User: The target is a bacterial N-formylglutamate amidohydrolase.

Target sequence: MSARWVITCEHGGNDIPGAFAPMFYDAEAQRALDSHRGWDPGALELYHLLAPMADFSHAATVSRLLVELNRSLHHPELFSKFTGGLSDKEKALVLEKYYTPYRKKVESAIKQFIEEGHKVYHLSIHSFTPVLAGKVRNADIGLLYDPARQLEKDLCNYWKSIFQKLIPEVRLRFNYPYKGTDDGFTTYLRTQFTVHYAGIEFELNQEWANDQQANDIIYRSVKELKQLNI

Starting nanobody, numbered sequentially: EVQLVESGGGLVQAGGSLRLSCAASGFTLSNSLNTWYRQAPGKEREWVAAIRYRGSTYYADSVKGRFTISRDNSKNTVYLQMNSLKPEDTAVYYCNVEPIRSSDDAIEYWGQGTQVTVSS

Computed backbone of the complex, before any changes:
């Protein structure tokens, strides 16, 4: 069973479409958009570097403050405080234009690869703020996965070993700063693809955002991971 | 055995400066997250400043611009330079070290603390 690689980036930018721009005019909204609350600094740049190695790739640049692509439809934070007051009709439009097309496009690509007899390795590219709520997050890289899924566990163990070889001082943690089984896009996709799908959320500490050397090491790590033909 | 020994505390007038030191033995500080905490009487311990193993530094809002954390790897020592001190900075200051760990493990070491008293 040959592998197919899917690389995505859900928080690649902080864009607000013109129709919703007035909701973000005030200073508080602008500060939020320009911070880690609005997007994942460095993630899109890393995504673009990795995407040529993928069999399918897709990224979004609309701010997570408009609608959160990495949350389920029933999650209380699907819409932010800036858009939580939208009417049901307006929320349906946001979902129709930004949420559903993104998630369906990725899901359909994965479904097609599995139907063609492939297993799928999905790398979802994210970054996290080094400090949140007065707590320093002591990791360079988080690999978020479901430990009950052998394909994901094996992939993460191999990837950790590769990182340790390439940069021995790296602080790579499993299921940190969040759990891979928390609500999210990979968790949803696991419910759709019970076998032959491995979804890993890759979390880069934002102190490494747009660091050329870090990006080169991560690129090499994915190249080596693919060369294992697992 | 890991030991962390804080020093450099004392009594200082508002607007003054102090430099705290945290000397480590039995462990290499350069491989760790090094953090200063403080605890005022009757209050919860609060985070003050941190330095990660590659040298990135982070500060609580209440001390930004006044305090500077640094590390001297040759002396295996972490410092907290405290300038423009205020009576509100009065506390016992603790050094904390969180070493390299496997995923899901949390191991940290604490010093005994050093008293800082800022008089008005």
């Amino acid at each position: 069973m040959s592998a197919r690689w899917v690389i995505t980036c859900e928080h690649g930018g902080n864009d607000i479409p013109g129709a919703f721009a007035p909701m973000f005019y005030d200073a508080e909204a602008q500060r939020a958009l320009d911070s880690h609350r609005g997007w994942d600094p460095g993630a899109l740049e890393l995504y673009h570097l990795l995407a040529p190695m993928a069999d399918f790739s897709h990224a979004a640049t609309v701010s997570r403050l408009l609608v959160e692509l990495n949350r389920s439809l029933h999650h209380p934070e699907l819409f932010s405080k800036f858009t939580g007051g939208l009417s049901d009709k307006e929320k349906a439009l946001v979902l129709e234009k930004y949420y559903t097309p993104y998630r369906k496009k990725v899901e359909s690509a994965i479904k097609q690869f599995i139907e063609e007899g492939h297993k799928v390795y999905h790398l979802s590219i994210h970054s996290f703020t080094p400090v949140l709520a007065g707590k320093v997050r002591n990791a360079d890289i988080g690999l978020l996965y479901d430990p009950a899924r052998q394909l994901e566990k094996d992939l993460c163990n191999y990837w950790k070993s590769i990182f340790q070889k390439l940069i021995p001082e790296v602080r790579l943690r499993f299921n940190y700063p969040y759990k891979g089984t928390d609500d999210g896009f990979t968790t949803y996709l696991r419910t759709q693809f019970t076998v032959h799908y491995a979804g890993i959320e890759f979390e880069l500490n934002q102190e490494w955002a747009n660091d050329q050397q870090a990006n080169d090491i991560i690129y090499r790590s994915v190249k080596e991971l693919k060369q294992l033909n697992i | 055995e890991v030991q962390l020994v804080e020093s450099g505390g004392g009594l200082v007038q508002a607007g003054g400066s102090l430099r705290l030191s945290c000397a480590a033995s039995g462990f290499t500080l350069s491989n760790s997250l090094n953090t200063w905490y403080r605890q005022a009487p009757g209050k919860e311990r609060e985070w003050v400043a941190a330095i990660r193993y590659r040298g990135s530094t982070y500060y609580a809002d209440s001390v930004k611009g006044r305090f500077t954390i640094s590390r001297d790897n040759s002396k295996n020592t972490v410092y907290l330079q405290m300038n423009s001190l205020k009576p509100e900075d009065t506390a016992v200051y603790y050094c904390n070290v969180e070493p390299i760990r496997s995923s899901d493990d949390a191991i940290e070491y604490w010093g005994q603390g050093t008293q800082v008293t800022v008089s008005s």

Model: All structures and binding effects here are computed predictions, not measurements.

User: What does L33->F + Y58->F do to the nanobody?

Model: Predicted affinity decreases sharply, and no reliable complex emerges. In the starting design, L33 in CDR1 rests against target V136 and N138, while Y58 in CDR2 lies on target P130 and V131 and hydrogen-bonds to E207. Phenylalanine adds bulk at 33 and removes the hydroxyl at 58; either could be responsible.

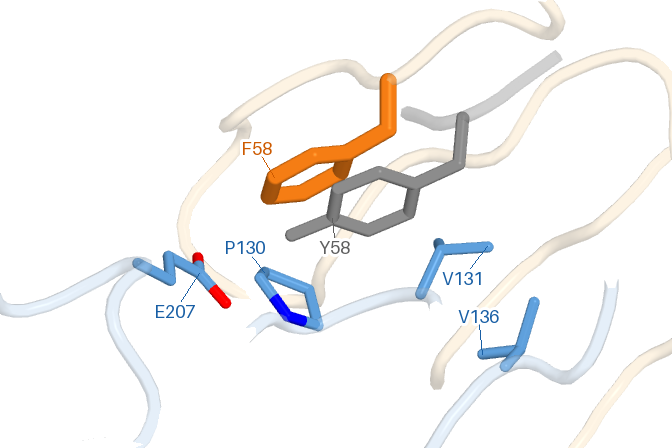
Y58->F near target P130, V131, V136 and E207, with the old side chain gray, the new one orange and target residues blue. In every panel, a dashed line is a polar contact in that particular model; only those that persist from model to model count as bonds in the text.

User: What about R52->K + S103->F?

Model: This candidate is predicted to bind far more weakly, with no dependable pose. R52 in CDR2 forms salt bridges with target D140 and E207, whereas S103 in CDR3 has no stable contact. Lysine keeps the charge but may not span those carboxylates as arginine's broad tip does. The new phenylalanine could also interfere.

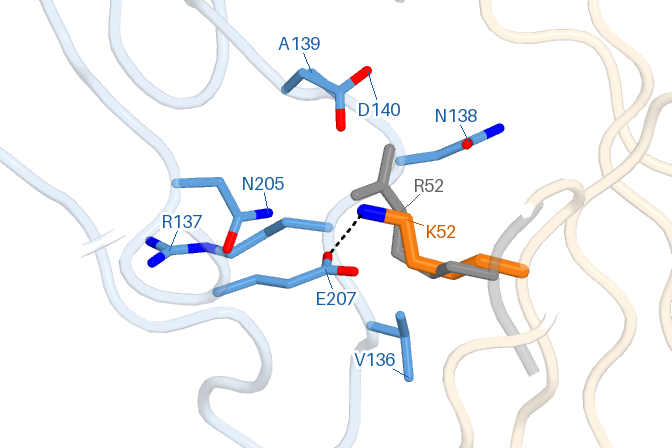
R52->K near target V136, D140 and E207.

User: And S32->T + Y58->F + E98->L?

Model: Predicted affinity falls steeply, leaving the pose uncertain. Binder S32 has no steady contact, but E98 in CDR3 touches target N138, a polar partner that leucine may suit poorly. The Y58 hydroxyl is missing again, which suggests it matters without proving it.

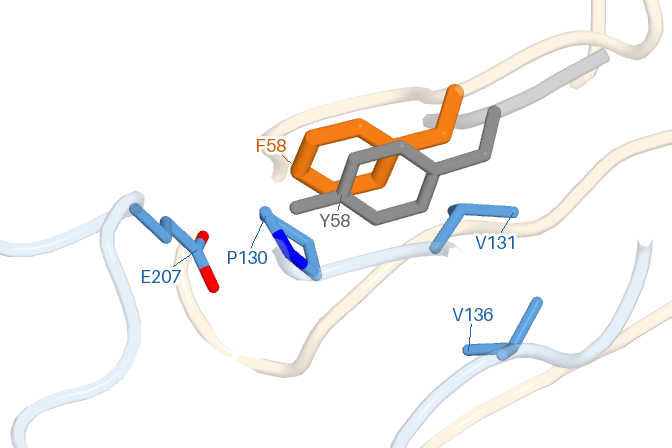
Y58->F beside target P130, V131 and E207.

User: How does L33->F + R101->E fare?

Model: Much weaker binding is predicted, again without a trustworthy pose. R101 in CDR3 has no lasting contact to lose, so crowding by F33 against target V136 and N138 is plausible, though the charge reversal may contribute.

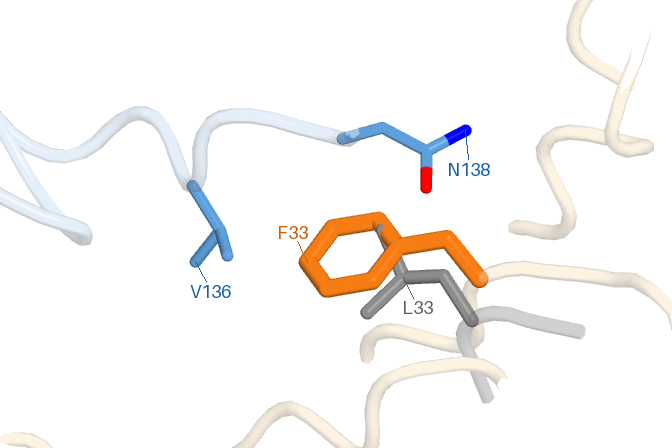
L33->F beside target V136 and N138.

User: What happens with Y53->H + S56->H?

Model: Predicted affinity increases, and this candidate becomes the incumbent. In CDR2, H53 keeps the tyrosine's hydrogen bond to target D140 but no longer packs against D140 and E169. H56 rests on target E207 without the serine's hydrogen bond, and binder R52 gains a bond to the target's A139 backbone. Compact polar rings may suit this acidic patch, though neither replacement can be credited alone.

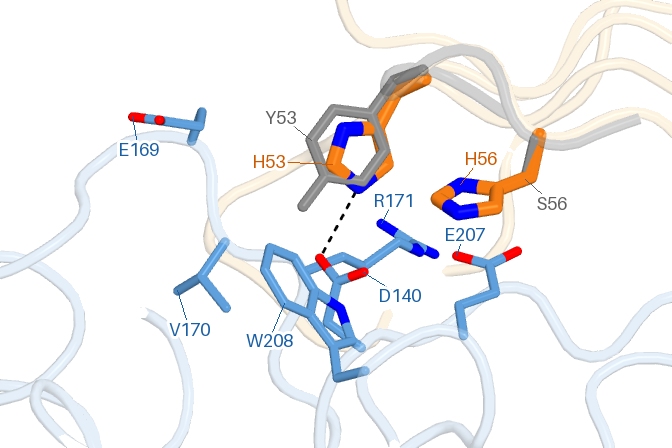
Y53->H + S56->H near target D140, E169 and E207.

User: From there, R52->N + H53->Y + Y58->K?

Model: The candidate is expected to bind far more weakly and has no convincing pose. Asparagine cannot reproduce R52's salt bridges to target D140 and E207, and lysine lacks the ring that Y58 lays on target P130 and V131. Restoring tyrosine at 53 further clouds the cause.

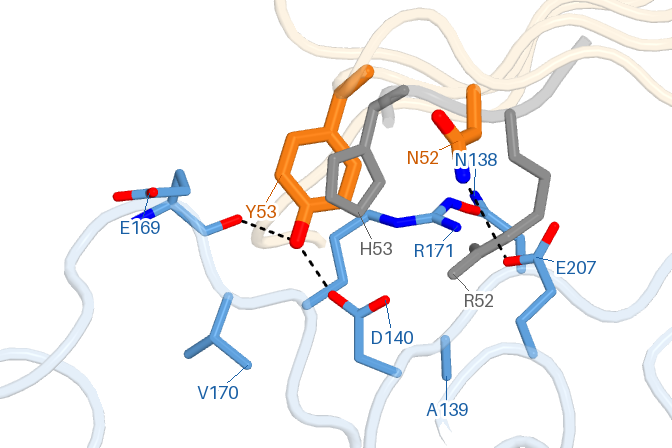
R52->N + H53->Y near target N138, A139, D140 and E207.

User: What about R52->H + Y58->V + E98->Q?

Model: Predicted affinity drops heavily, and the placement is unresolved. Histidine is shorter than R52 and mostly neutral, valine cannot hydrogen-bond to target E207 as Y58 does, and glutamine gives up E98's salt bridge to target R171. Any of these could matter.

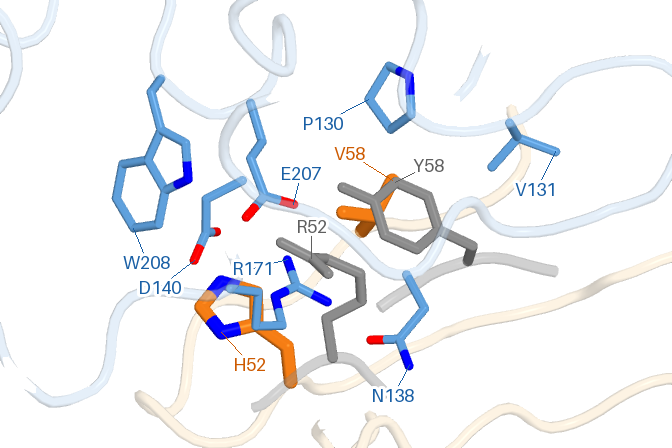
R52->H + Y58->V near target P130, V131, D140 and E207.

User: And L33->G + S102->F?

Model: Weaker binding is predicted. F102 in CDR3 retains the serine's backbone hydrogen bond to target K160 and adds packing on K160, Q164, P168, V170 and L172. G33, however, loses the leucine's hold on target V136 and N138, which may outweigh that extra surface.

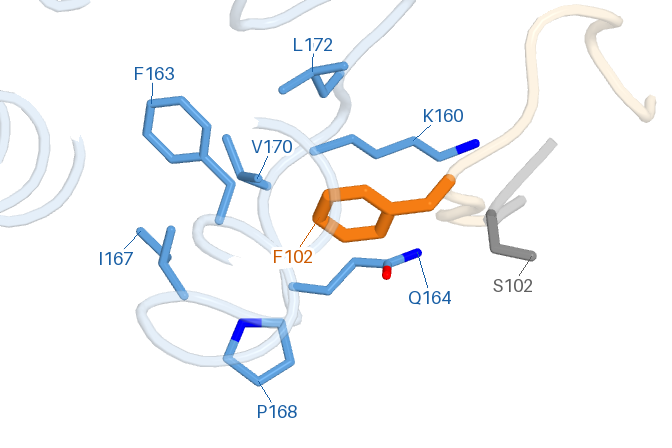
S102->F near target K160, Q164, P168, V170 and L172.

User: What does L29->F + S103->A do?

Model: It is predicted to bind more tightly and takes over as the incumbent. Binder S103 only grazes target K160, whereas A103 settles against L172, R173 and F174 and forms a backbone-to-backbone hydrogen bond with F174. A small nonpolar residue plausibly lets CDR3 approach this strand. Position 29 in CDR1 has no steady contact before or after, though an indirect effect remains possible.

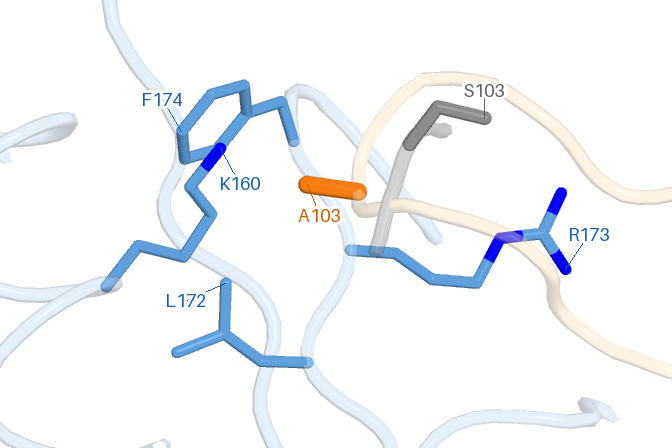
S103->A near target K160, L172, R173 and F174, with the old binder laid onto the new pose.

User: How about I100->H + S102->G + A106->V, all in CDR3?

Model: Predicted affinity increases, making this the incumbent. I100 packs on target N138, R171 and R173; H100 stays on R171 and hydrogen-bonds to the V170 backbone. Binder 102 goes from brushing target L172 to bonding with R171 through its backbone, and binder R101 and D105 gain such bonds too. V106, like the alanine, makes only glancing contact. Glycine's flexibility may let the loop turn its backbone toward R171, but no variant isolates it.

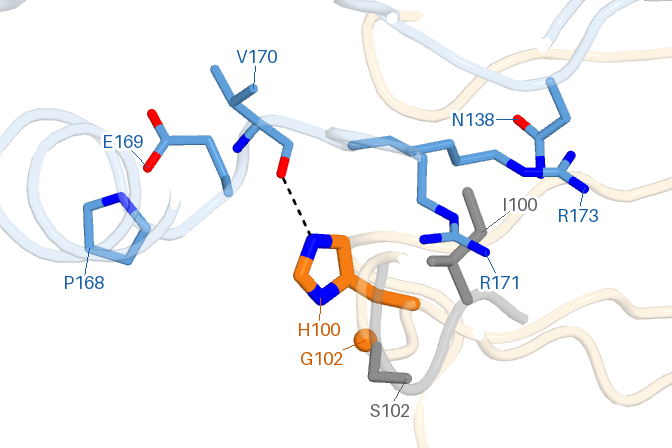
I100->H + S102->G near target N138, V170, R171 and R173.

User: What about H56->S + G102->S?

Model: Reverting these positions brings a large decrease in predicted affinity. S56 scarcely reaches target E207, on which the histidine packs, and S102 loses glycine's backbone bond to target R171. The backbone bonds from binder R101 to target R171 and from binder A103 to target F174 also vanish, suggesting the loop shifts.

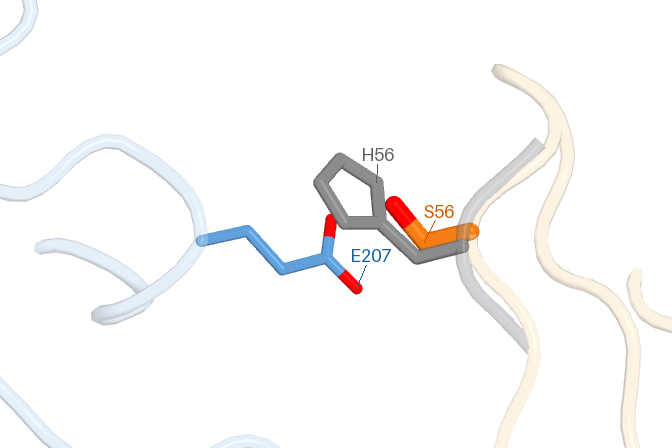
H56->S beside target E207.

User: And H56->T + G102->S?

Model: This too is predicted to bind much more weakly. T56 preserves packing on target E207, yet binder positions 101, 102 and 105 lose their backbone bonds to target R171. That points toward serine at 102 as the shared problem, although both candidates also lack H56.

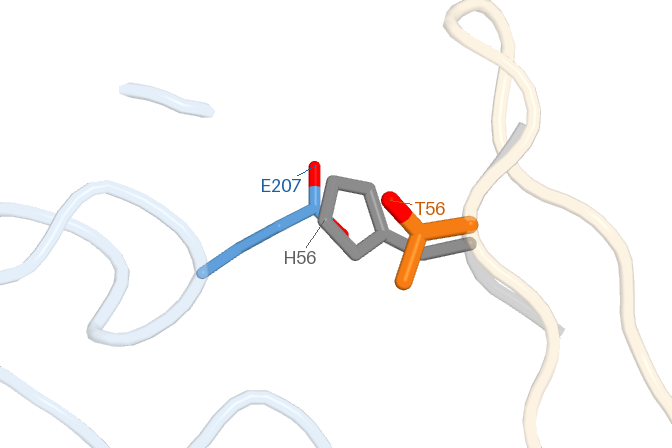
H56->T beside target E207.

User: How does L33->H + D104->Y fare?

Model: Predicted affinity decreases greatly. H33 still touches target V136 and N138, and Y104 in CDR3 packs on target K160 and F174, where the aspartate merely skims F174. But binder R101 and G102 lose their backbone bonds to target R171, so the added bulk may displace the loop.

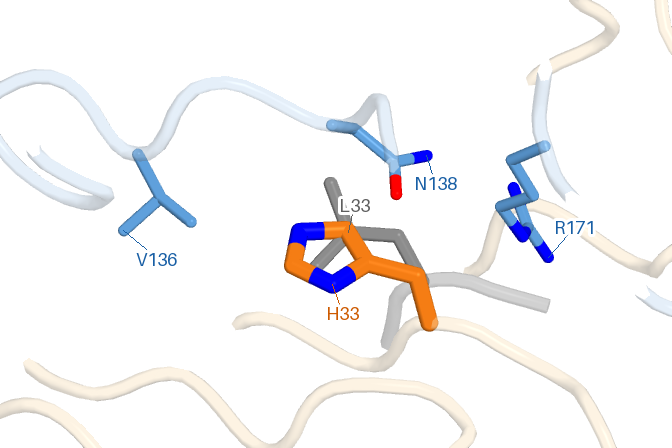
L33->H near target V136, N138 and R171.

User: What happens with R52->E + D105->E?

Model: Far weaker binding is expected. E52 loses all of arginine's steady contacts, including bonds to target N138 and A139, and is probably repelled by target D140 and E207. E105 trades the aspartate's backbone bond to target R171 for a faint touch on R173.

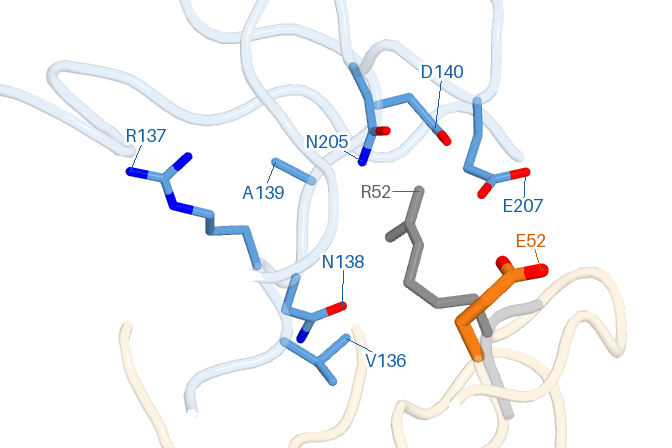
R52->E near target N138, A139, D140 and E207.

User: And L33->V + V106->F?

Model: The predicted loss of affinity is large. The shorter V33 keeps target N138 but exchanges V136 for R171, while F106 turns a marginal contact with target R173 into packing. Binder R52 loses its hydrogen bond to target N138, and binder R101 its backbone bond to R171, suggesting a less favorable seating.

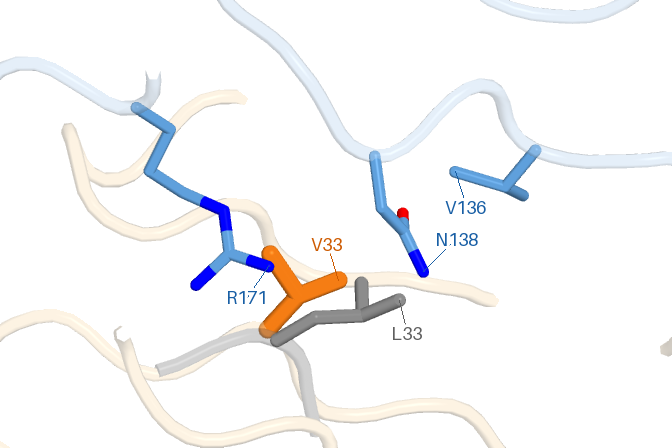
L33->V near target V136, N138 and R171.

User: What about N31->Q + D105->T?

Model: Predicted affinity decreases. Q31 in CDR1 rests on target E169 as the asparagine does. T105 loses the backbone bond to target R171, as do binder R101 and G102. Aspartate may help hold the loop's shape beside that positive residue.

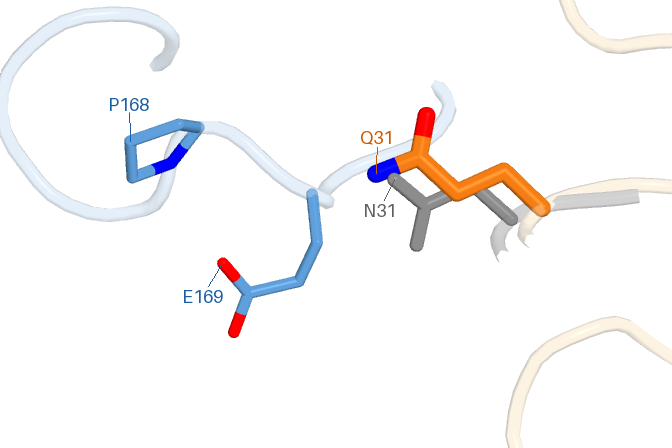
N31->Q beside target P168 and E169.

User: And R101->K + D105->M?

Model: The candidate is predicted to bind more weakly. K101 only brushes target R171, M105 has no stable contact, and the backbone bonds to R171 from binder 101, 102 and 105 disappear. Side chains may thus matter even where the backbone makes the contact, presumably by shaping the loop.

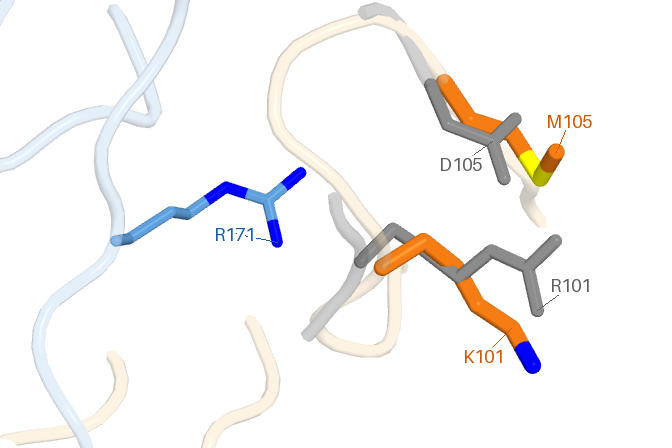
R101->K + D105->M beside target R171.

User: Which design is best overall?

Model: The incumbent, carrying L29->F + Y53->H + S56->H + I100->H + S102->G + S103->A + A106->V. It has a confidently modelled interface and is predicted to bind far more tightly than the start.

Final sequence: EVQLVESGGGLVQAGGSLRLSCAASGFTFSNSLNTWYRQAPGKEREWVAAIRHRGHTYYADSVKGRFTISRDNSKNTVYLQMNSLKPEDTAVYYCNVEPHRGADDVIEYWGQGTQVTVSS

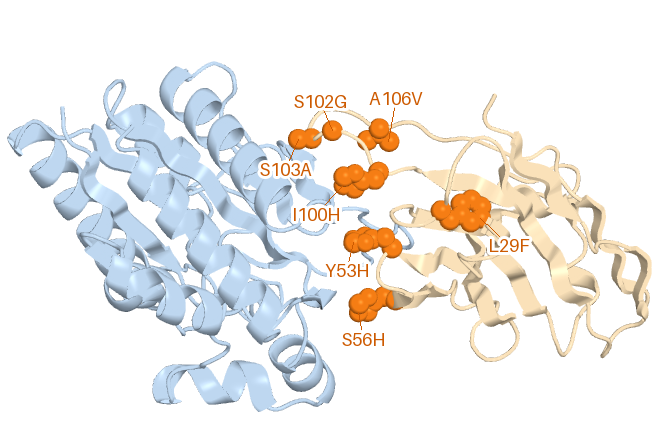
The final complex, target pale blue and binder pale orange, with side chains that differ from the start as orange spheres.

User: What does this target want from a binder?

Model: The predictions favor two anchoring regions, although every candidate combines replacements, so individual preferences are inferred. Around the target's acidic D140 and E207, they favor a long, positive arginine at binder 52, histidines at 53 and 56, and a tyrosine at 58 that both covers target P130 and V131 and hydrogen-bonds to E207. Nearby, a medium-sized leucine at binder 33 fits against target V136 and N138, and binder E98 bonds to N138 and pairs with R173.

Along target V170 to F174, they favor a CDR3 that brings its backbone close: a hydrogen-bonding histidine at 100, small glycine and alanine at 102 and 103, and R101 and D105 retained.

They argue against replacing binder L33, R52 or Y58, even conservatively, and against adding bulk or making other CDR3 changes that cost the backbone bonds to target R171.